# Minibinder mutations against an SCP2 domain-containing protein

The target is an SCP2 domain-containing protein from Pseudomonadota.

Target sequence: MTPPDRFARLPRLLAADADLMRRGHWLTVECRIDIGAEPFFLSISAGAIANLDRGLRLMRSTAFTFRAAEEAWARYWEPIPKPGWHDLFALTKRGAASMEGDLRPLLQNLQYFKDLLALPRLAQGA

Starting binder sequence: LENSPEGKRALRILKLLKEIYESEEDGKDFLAQIVYNIRHVLKELFDFSEERIDEYVEYFLKQIN

Predicted starting complex, target first:
């Protein structure tokens, strides 16, 4: 399964994790996650995914964008990622990822986003 | 505090976290989370030593009082 296909399952993965949704209950945000050349527009409402749109959406406003190549996401989503590939900020430090825009929602909800974006580790090994 | 390029970026992140702290009506209830987030970002993004991270945390705590 390709990294974009794994990420597309995020709504199902989050729906199965009631505790994670509760931890984000005060968070409502629009953000963009790029898996290589494929943008995803993620709408979070009260800690749940209200919408996940695959592919470029003109006129869509988002608070922040997190970008990484497919290979970086593949390494990040290994069941036990290697050091340096294990954390969104570690990816950013090594230049494998970038963060843009208004980072306040991300920083205010850091553990929620780390757990949310790591959910594809559960979908399929490799 | 550092005047290196990395130190300047670290201080910008601390400013954002200070704004978050000041915007919350119950900011004191979130202080432990904010301090954890400072430590995590400084470790993972900037690879600062624990001693250096302690200096930034102490600076942050002084700025919010």
């Amino acid at each position: 399964m390709t990294p974009p296909d794994r990420f597309a399952r995020l709504p199902r993965l989050l729906a199965a994790d009631a505790d994670l949704m509760r931890r984000g209950h005060w968070l409502t945000v629009e953000c963009r996650i790029d898996i290589g050349a494929e943008p995803f527009f993620l709408s979070i409402s009260a800690g749940a995914i209200a919408n996940l749109d695959r592919g470029l959406r003109l006129m869509r406003s988002t608070a922040f964008t997190f970008r990484a190549a497919e290979e970086a996401w593949a390494r990040y989503w290994e069941p036990i990622p290697k050091p340096g590939w294990h954390d969104l900020f570690a990816l950013t430090k090594r230049g494998a990822a970038s963060m843009e825009g208004d980072l306040r929602p991300l920083l205010q909800n850091l553990q929620y986003f780390k757990d949310l974006l790591a959910l594809p580790r559960l979908a399929q090994g490799a | 505090l550092e005047n290196s390029p990395e130190g300047k970026r670290a201080l910008r992140i601390l400013k954002l976290l200070k704004e978050i702290y000041e915007s919350e009506e119950d900011g004191k209830d979130f202080l432990a989370q904010i301090v954890y987030n400072i430590r995590h970002v400084l470790k993972e993004l900037f690879d600062f030593s624990e001693e250096r991270i302690d200096e930034y945390v102490e600076y942050f705590l002084k700025q919010i009082n």

All structures, and the effects of every sequence change, are computed predictions rather than measurements.

## Mutant 1: E44N

How is binder mutation E44N expected to affect binding relative to the starting design?

Result: Binding is likely impaired. An acid in the binder's second helix becomes a shorter, neutral amide. Neither version can be placed reliably on the target, so contacts offer no explanation.

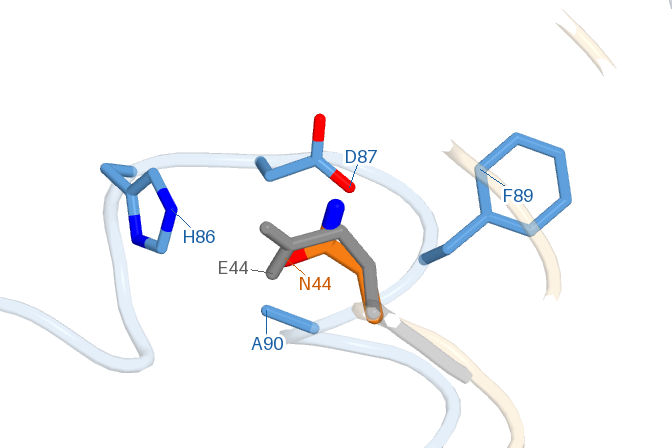
E44N (old side chain gray, new one orange) with target residues His86, Asp87, Phe89 and Ala90 in blue. Here and below, any dashes link polar atoms that lie close in one sampled model; a bond that most other predictions lack is treated as absent in the text.

## Mutant 2: E44L

Which way does predicted affinity move when the starting design receives E44L?

Result: Downward. Leucine suits a helix but replaces the charge of binder Glu44 with hydrocarbon. The binder's placement remains uncertain.

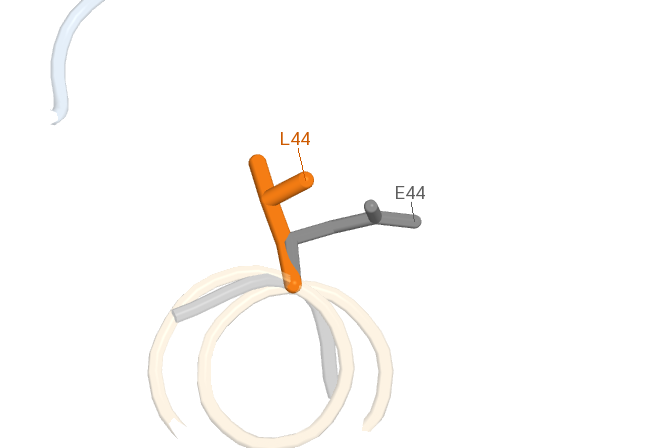
E44L, with the old binder laid onto the new pose and no target residue near enough to draw.

## Mutant 3: E44K

Is the E44K mutant predicted to bind more tightly or more loosely than the starting design?

Result: More loosely. Reversing the charge also leaves the complex unresolved. Amide, hydrophobic and basic replacements all trail glutamate, suggesting that binder Glu44 is useful. The starting design remains the current lead.

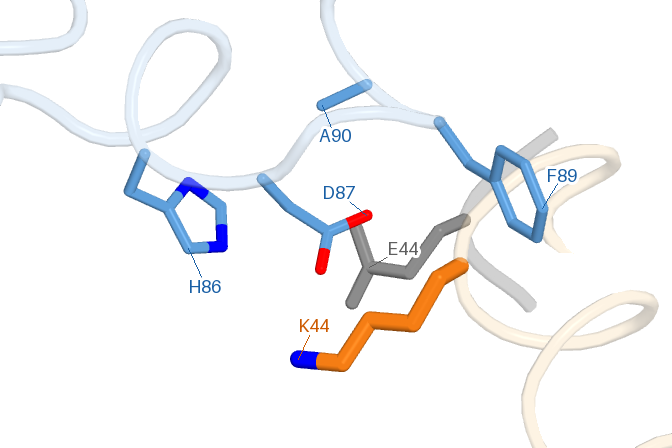
E44K with target residues His86, Asp87, Phe89 and Ala90.

## Mutant 4: Y36R

What is the expected binding outcome of Y36R relative to the current lead?

Result: Likely much improved. A flexible, positive arginine replaces an aromatic tyrosine in the second helix, and the binder now takes a defined position on the target. Its Arg36 makes no consistent target contact, so direct contacts do not explain the gain, which may be indirect. Y36R is carried forward in the new lead.

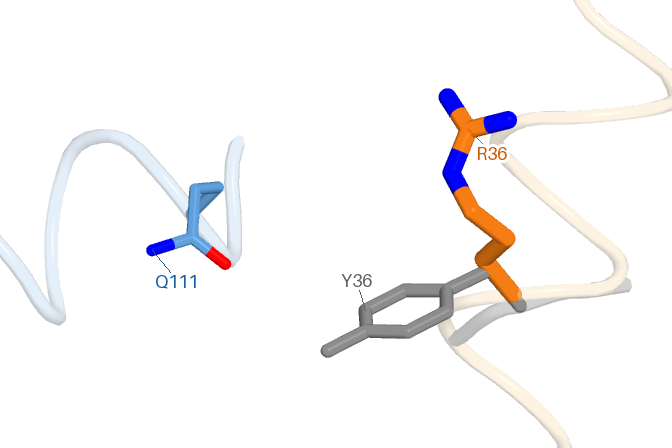
Y36R with target residue Gln111.

## Mutant 5: E19A

In which direction does E19A move the computed affinity?

Result: Downward from the current lead. Glu19, in the binder's first helix, forms a salt bridge with target Arg104. Small, uncharged alanine keeps no lasting contact, so the lost charge pair probably accounts for the decline.

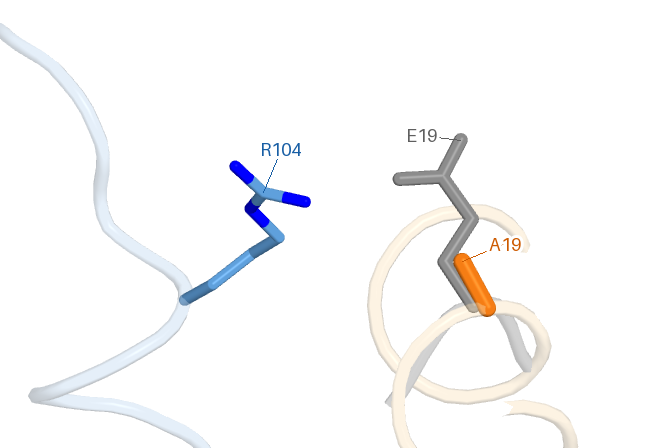
E19A with target residue Arg104.

## Mutant 6: E44D

Does E44D tighten or loosen predicted binding compared with the current lead?

Result: It loosens it greatly. In the lead, binder Glu44 hydrogen-bonds to target His86 and rests against His86, Asp87 and Phe89, despite sharing Asp87's negative charge. The mutant has no dependable placement. Aspartate keeps the charge but is one carbon shorter, suggesting that reach matters.

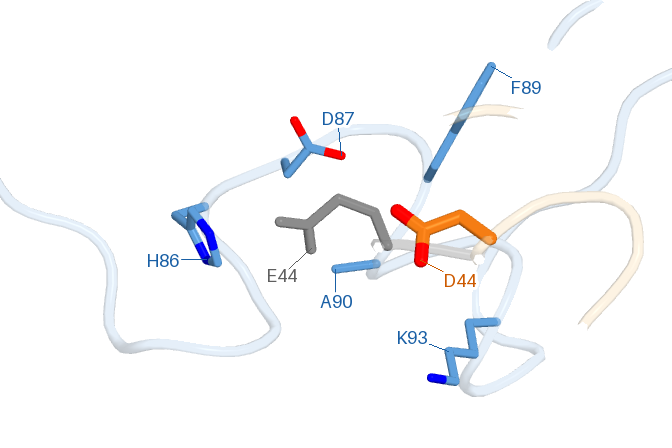
E44D with target residues His86, Asp87, Phe89, Ala90 and Lys93.

## Mutant 7: I20N

How is I20N expected to fare against the current lead?

Result: Binding is likely much impaired. Ile20, in the binder's first helix, nestles against target Arg104, Leu107 and Gln108. With asparagine, no clear binding arrangement emerges. A polar amide is probably a poor substitute for this hydrophobic packing.

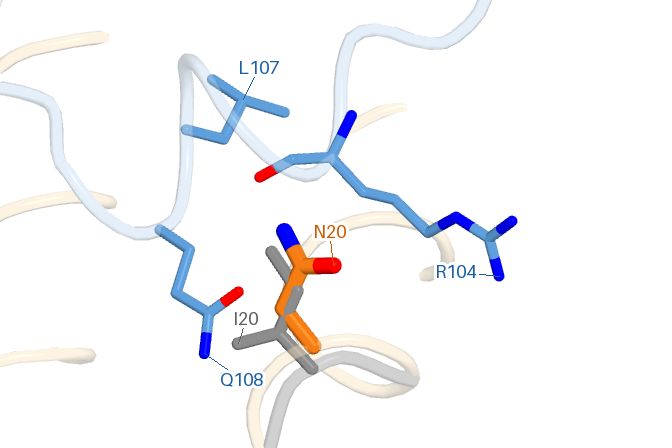
I20N laid onto the earlier design's pose, with target residues Arg104, Leu107 and Gln108.

## Mutant 8: H40E

Where does modelled affinity go with H40E?

Result: Far below the current lead's. His40, in the binder's second helix, hydrogen-bonds to target Asp87 and Lys114 and lies against Phe89 and Lys114. The mutant cannot be placed with confidence. Glutamate could pair with the lysine, but it lacks the ring and may be repelled by the aspartate.

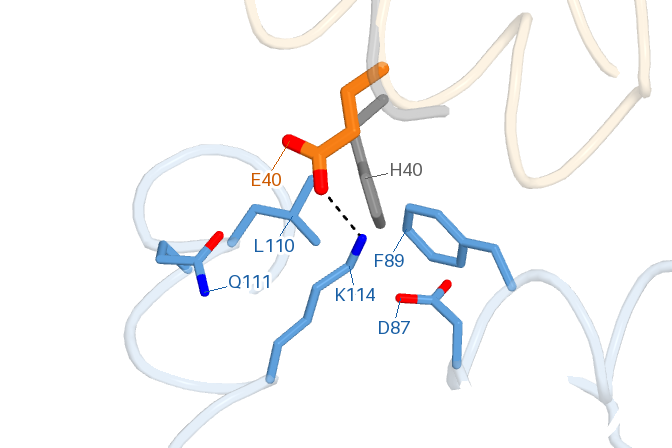
H40E with target residues Asp87, Phe89, Leu110, Gln111 and Lys114.

## Mutant 9: L16F

Would you expect the L16F mutant to bind more tightly or more loosely than the current lead?

Result: Far more loosely, by prediction. Leu16, in the binder's first helix, sits against target Leu107, while the mutant's position is unclear. Phenylalanine is also hydrophobic, so its larger, rigid ring may simply not fit.

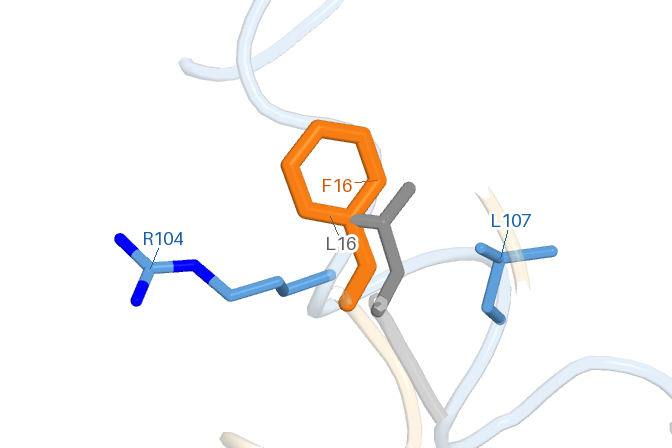
L16F with target residues Arg104 and Leu107.

## Mutant 10: I20H

What does I20H do to expected binding relative to the current lead?

Result: It likely impairs it severely. The packing of binder Ile20 against target Arg104, Leu107 and Gln108 gives way to an uncertain complex. Histidine is bulkier than asparagine but also polar, so both results point to a need for hydrocarbon here.

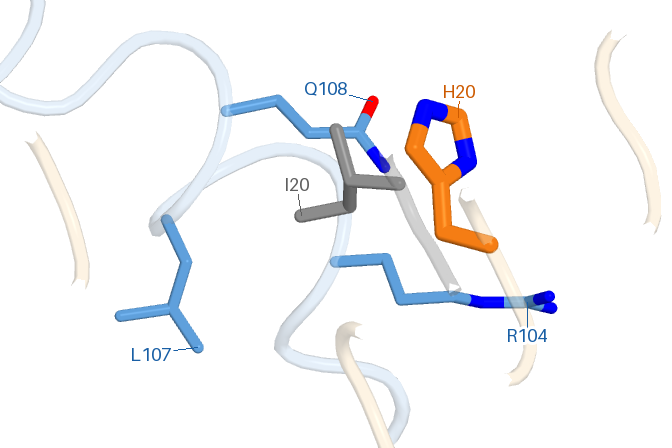
I20H with target residues Arg104, Leu107 and Gln108.

## Mutant 11: L45F

Which way does L45F shift predicted affinity from the current lead?

Result: Sharply downward. Leu45, in the binder's second helix, fits against target Phe89, Thr92 and Lys93. The mutant finds no well-defined position. Two aromatic rings can pack well together, but here the added bulk may crowd the site.

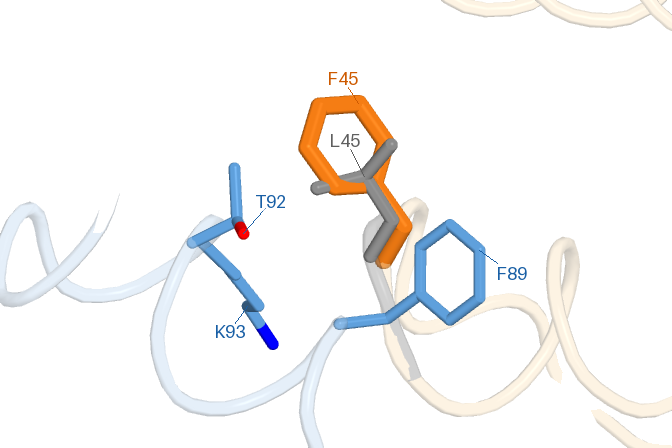
L45F with target residues Phe89, Thr92 and Lys93.

## Mutant 12: D47W

Is modelled binding tighter or looser with D47W than in the current lead?

Result: Much looser. Asp47, in a binder loop, leans on target Lys93, whereas the mutant has no reliable placement. Although no salt bridge is modelled, a small acid plausibly suits that positive neighbour better than a bulky ring system does.

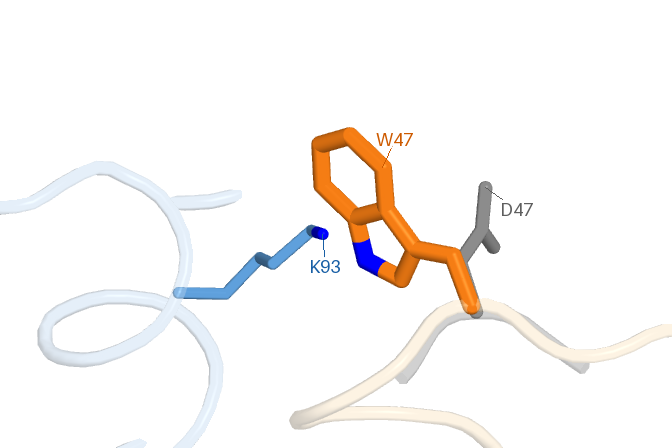
D47W with target residue Lys93.

## Mutant 13: L45V

What binding outcome is expected for L45V against the current lead?

Result: Likely a large loss, with the binder's position left in doubt. Valine is shorter and less suited to helices, and may not reach target Phe89, Thr92 and Lys93 as leucine does. With both larger and smaller replacements faring badly, binder position 45 seems to need leucine's shape.

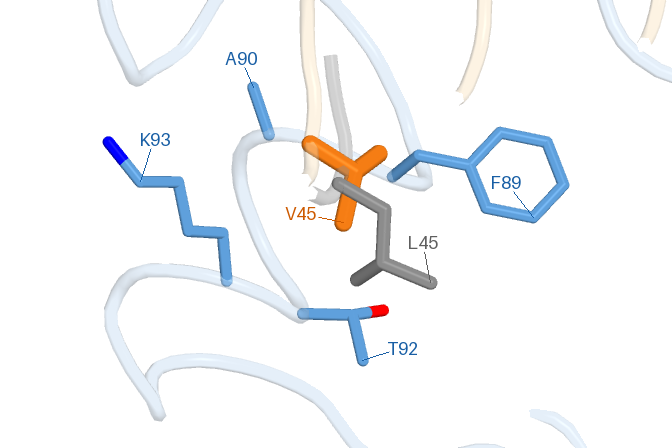
L45V laid onto the earlier design's pose, with target residues Phe89, Ala90, Thr92 and Lys93.

## Mutant 14: D47K

In which direction does computed affinity move with D47K?

Result: Steeply downward from the current lead. Binder Asp47 touches target Lys93, and a lysine in its place may be repelled, though the mutant complex is too uncertain to show this. Like tryptophan, lysine also adds size and removes the acid.

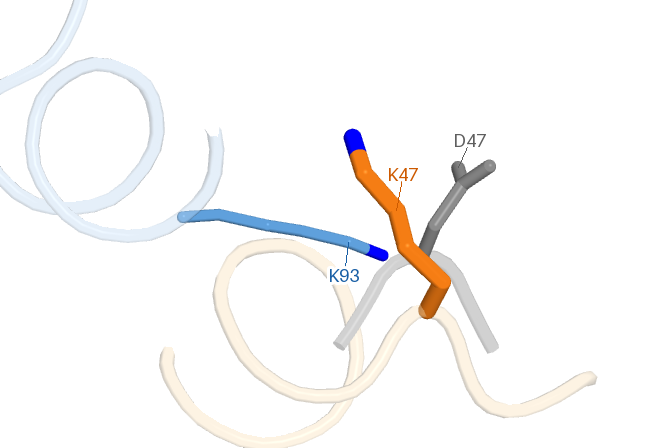
D47K with target residue Lys93.

## Mutant 15: L17F

Is the L17F mutant predicted to bind more tightly or more loosely than the current lead?

Result: Far more tightly. Leu17, in the binder's first helix, only grazes target Leu107, while Phe17 presses against it. The larger ring probably fills space that leucine leaves open. The same substitution fares badly at binder position 16, where leucine already makes good contact. L17F joins Y36R in the new lead.

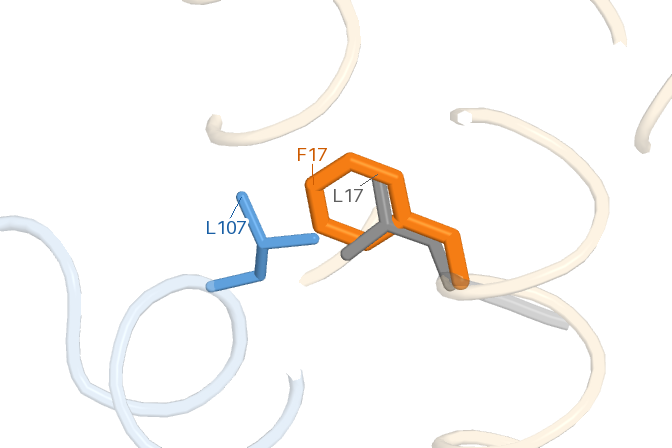
L17F with target residue Leu107.

## Mutant 16: E44L

How is E44L expected to affect binding now that the current lead carries L17F and Y36R?

Result: Binding is likely much impaired, and the mutant has no clear placement. Binder Glu44 lies against target His86, Asp87 and Phe89, and leucine cannot reproduce its hydrogen bond to His86. That loss apparently outweighs any relief from repulsion by Asp87.

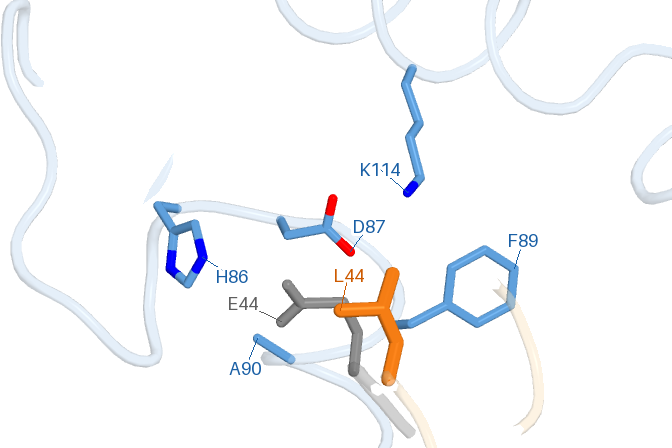
E44L with target residues His86, Asp87, Phe89, Ala90 and Lys114.

## The design with L17F and Y36R

The best design overall carries L17F and Y36R. It is predicted to bind far better than the starting design, with a confidently modelled interface.

Final binder sequence: LENSPEGKRALRILKLFKEIYESEEDGKDFLAQIVRNIRHVLKELFDFSEERIDEYVEYFLKQIN

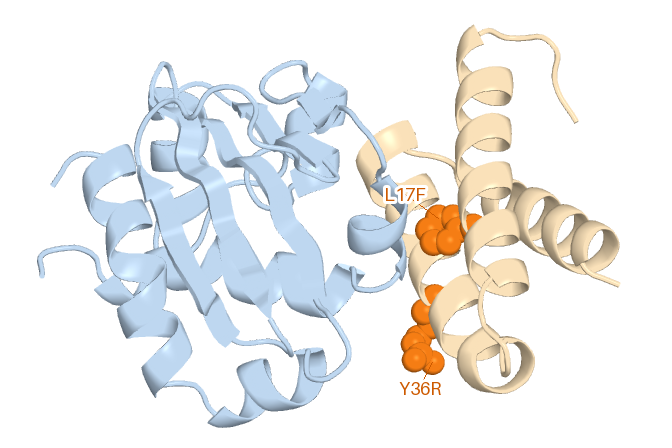
The whole final complex, with the target pale blue, the binder pale orange and the L17F and Y36R side chains as orange spheres.

## What this target wants from a binder

On the binder's first helix, the predictions favor hydrophobic Leu16, Phe17 and Ile20 around target Leu107, with acidic Glu19 pairing with target Arg104. On the second, they favor His40 for hydrogen bonds to target Asp87 and Lys114, Glu44 for reaching target His86, and Leu45 for its fit against target Phe89, Thr92 and Lys93. They also prefer a small acid at binder position 47 and, for reasons the contacts leave open, arginine over tyrosine at 36.

Other modelled contacts are untested by mutation: binder Glu24 hydrogen-bonds to target Gln108, binder Asn37 hydrogen-bonds to the backbone of target Leu107, and binder Val41 rests on target Phe89.

In the binder, the predictions favor avoiding polar residues at 20, an acid at 40, a shorter side chain at 44 or 45, and loss of the acids at 19, 44 and 47. They support extra bulk where contact is marginal, as at 17, but not where leucine already fits, as at 16 and 45.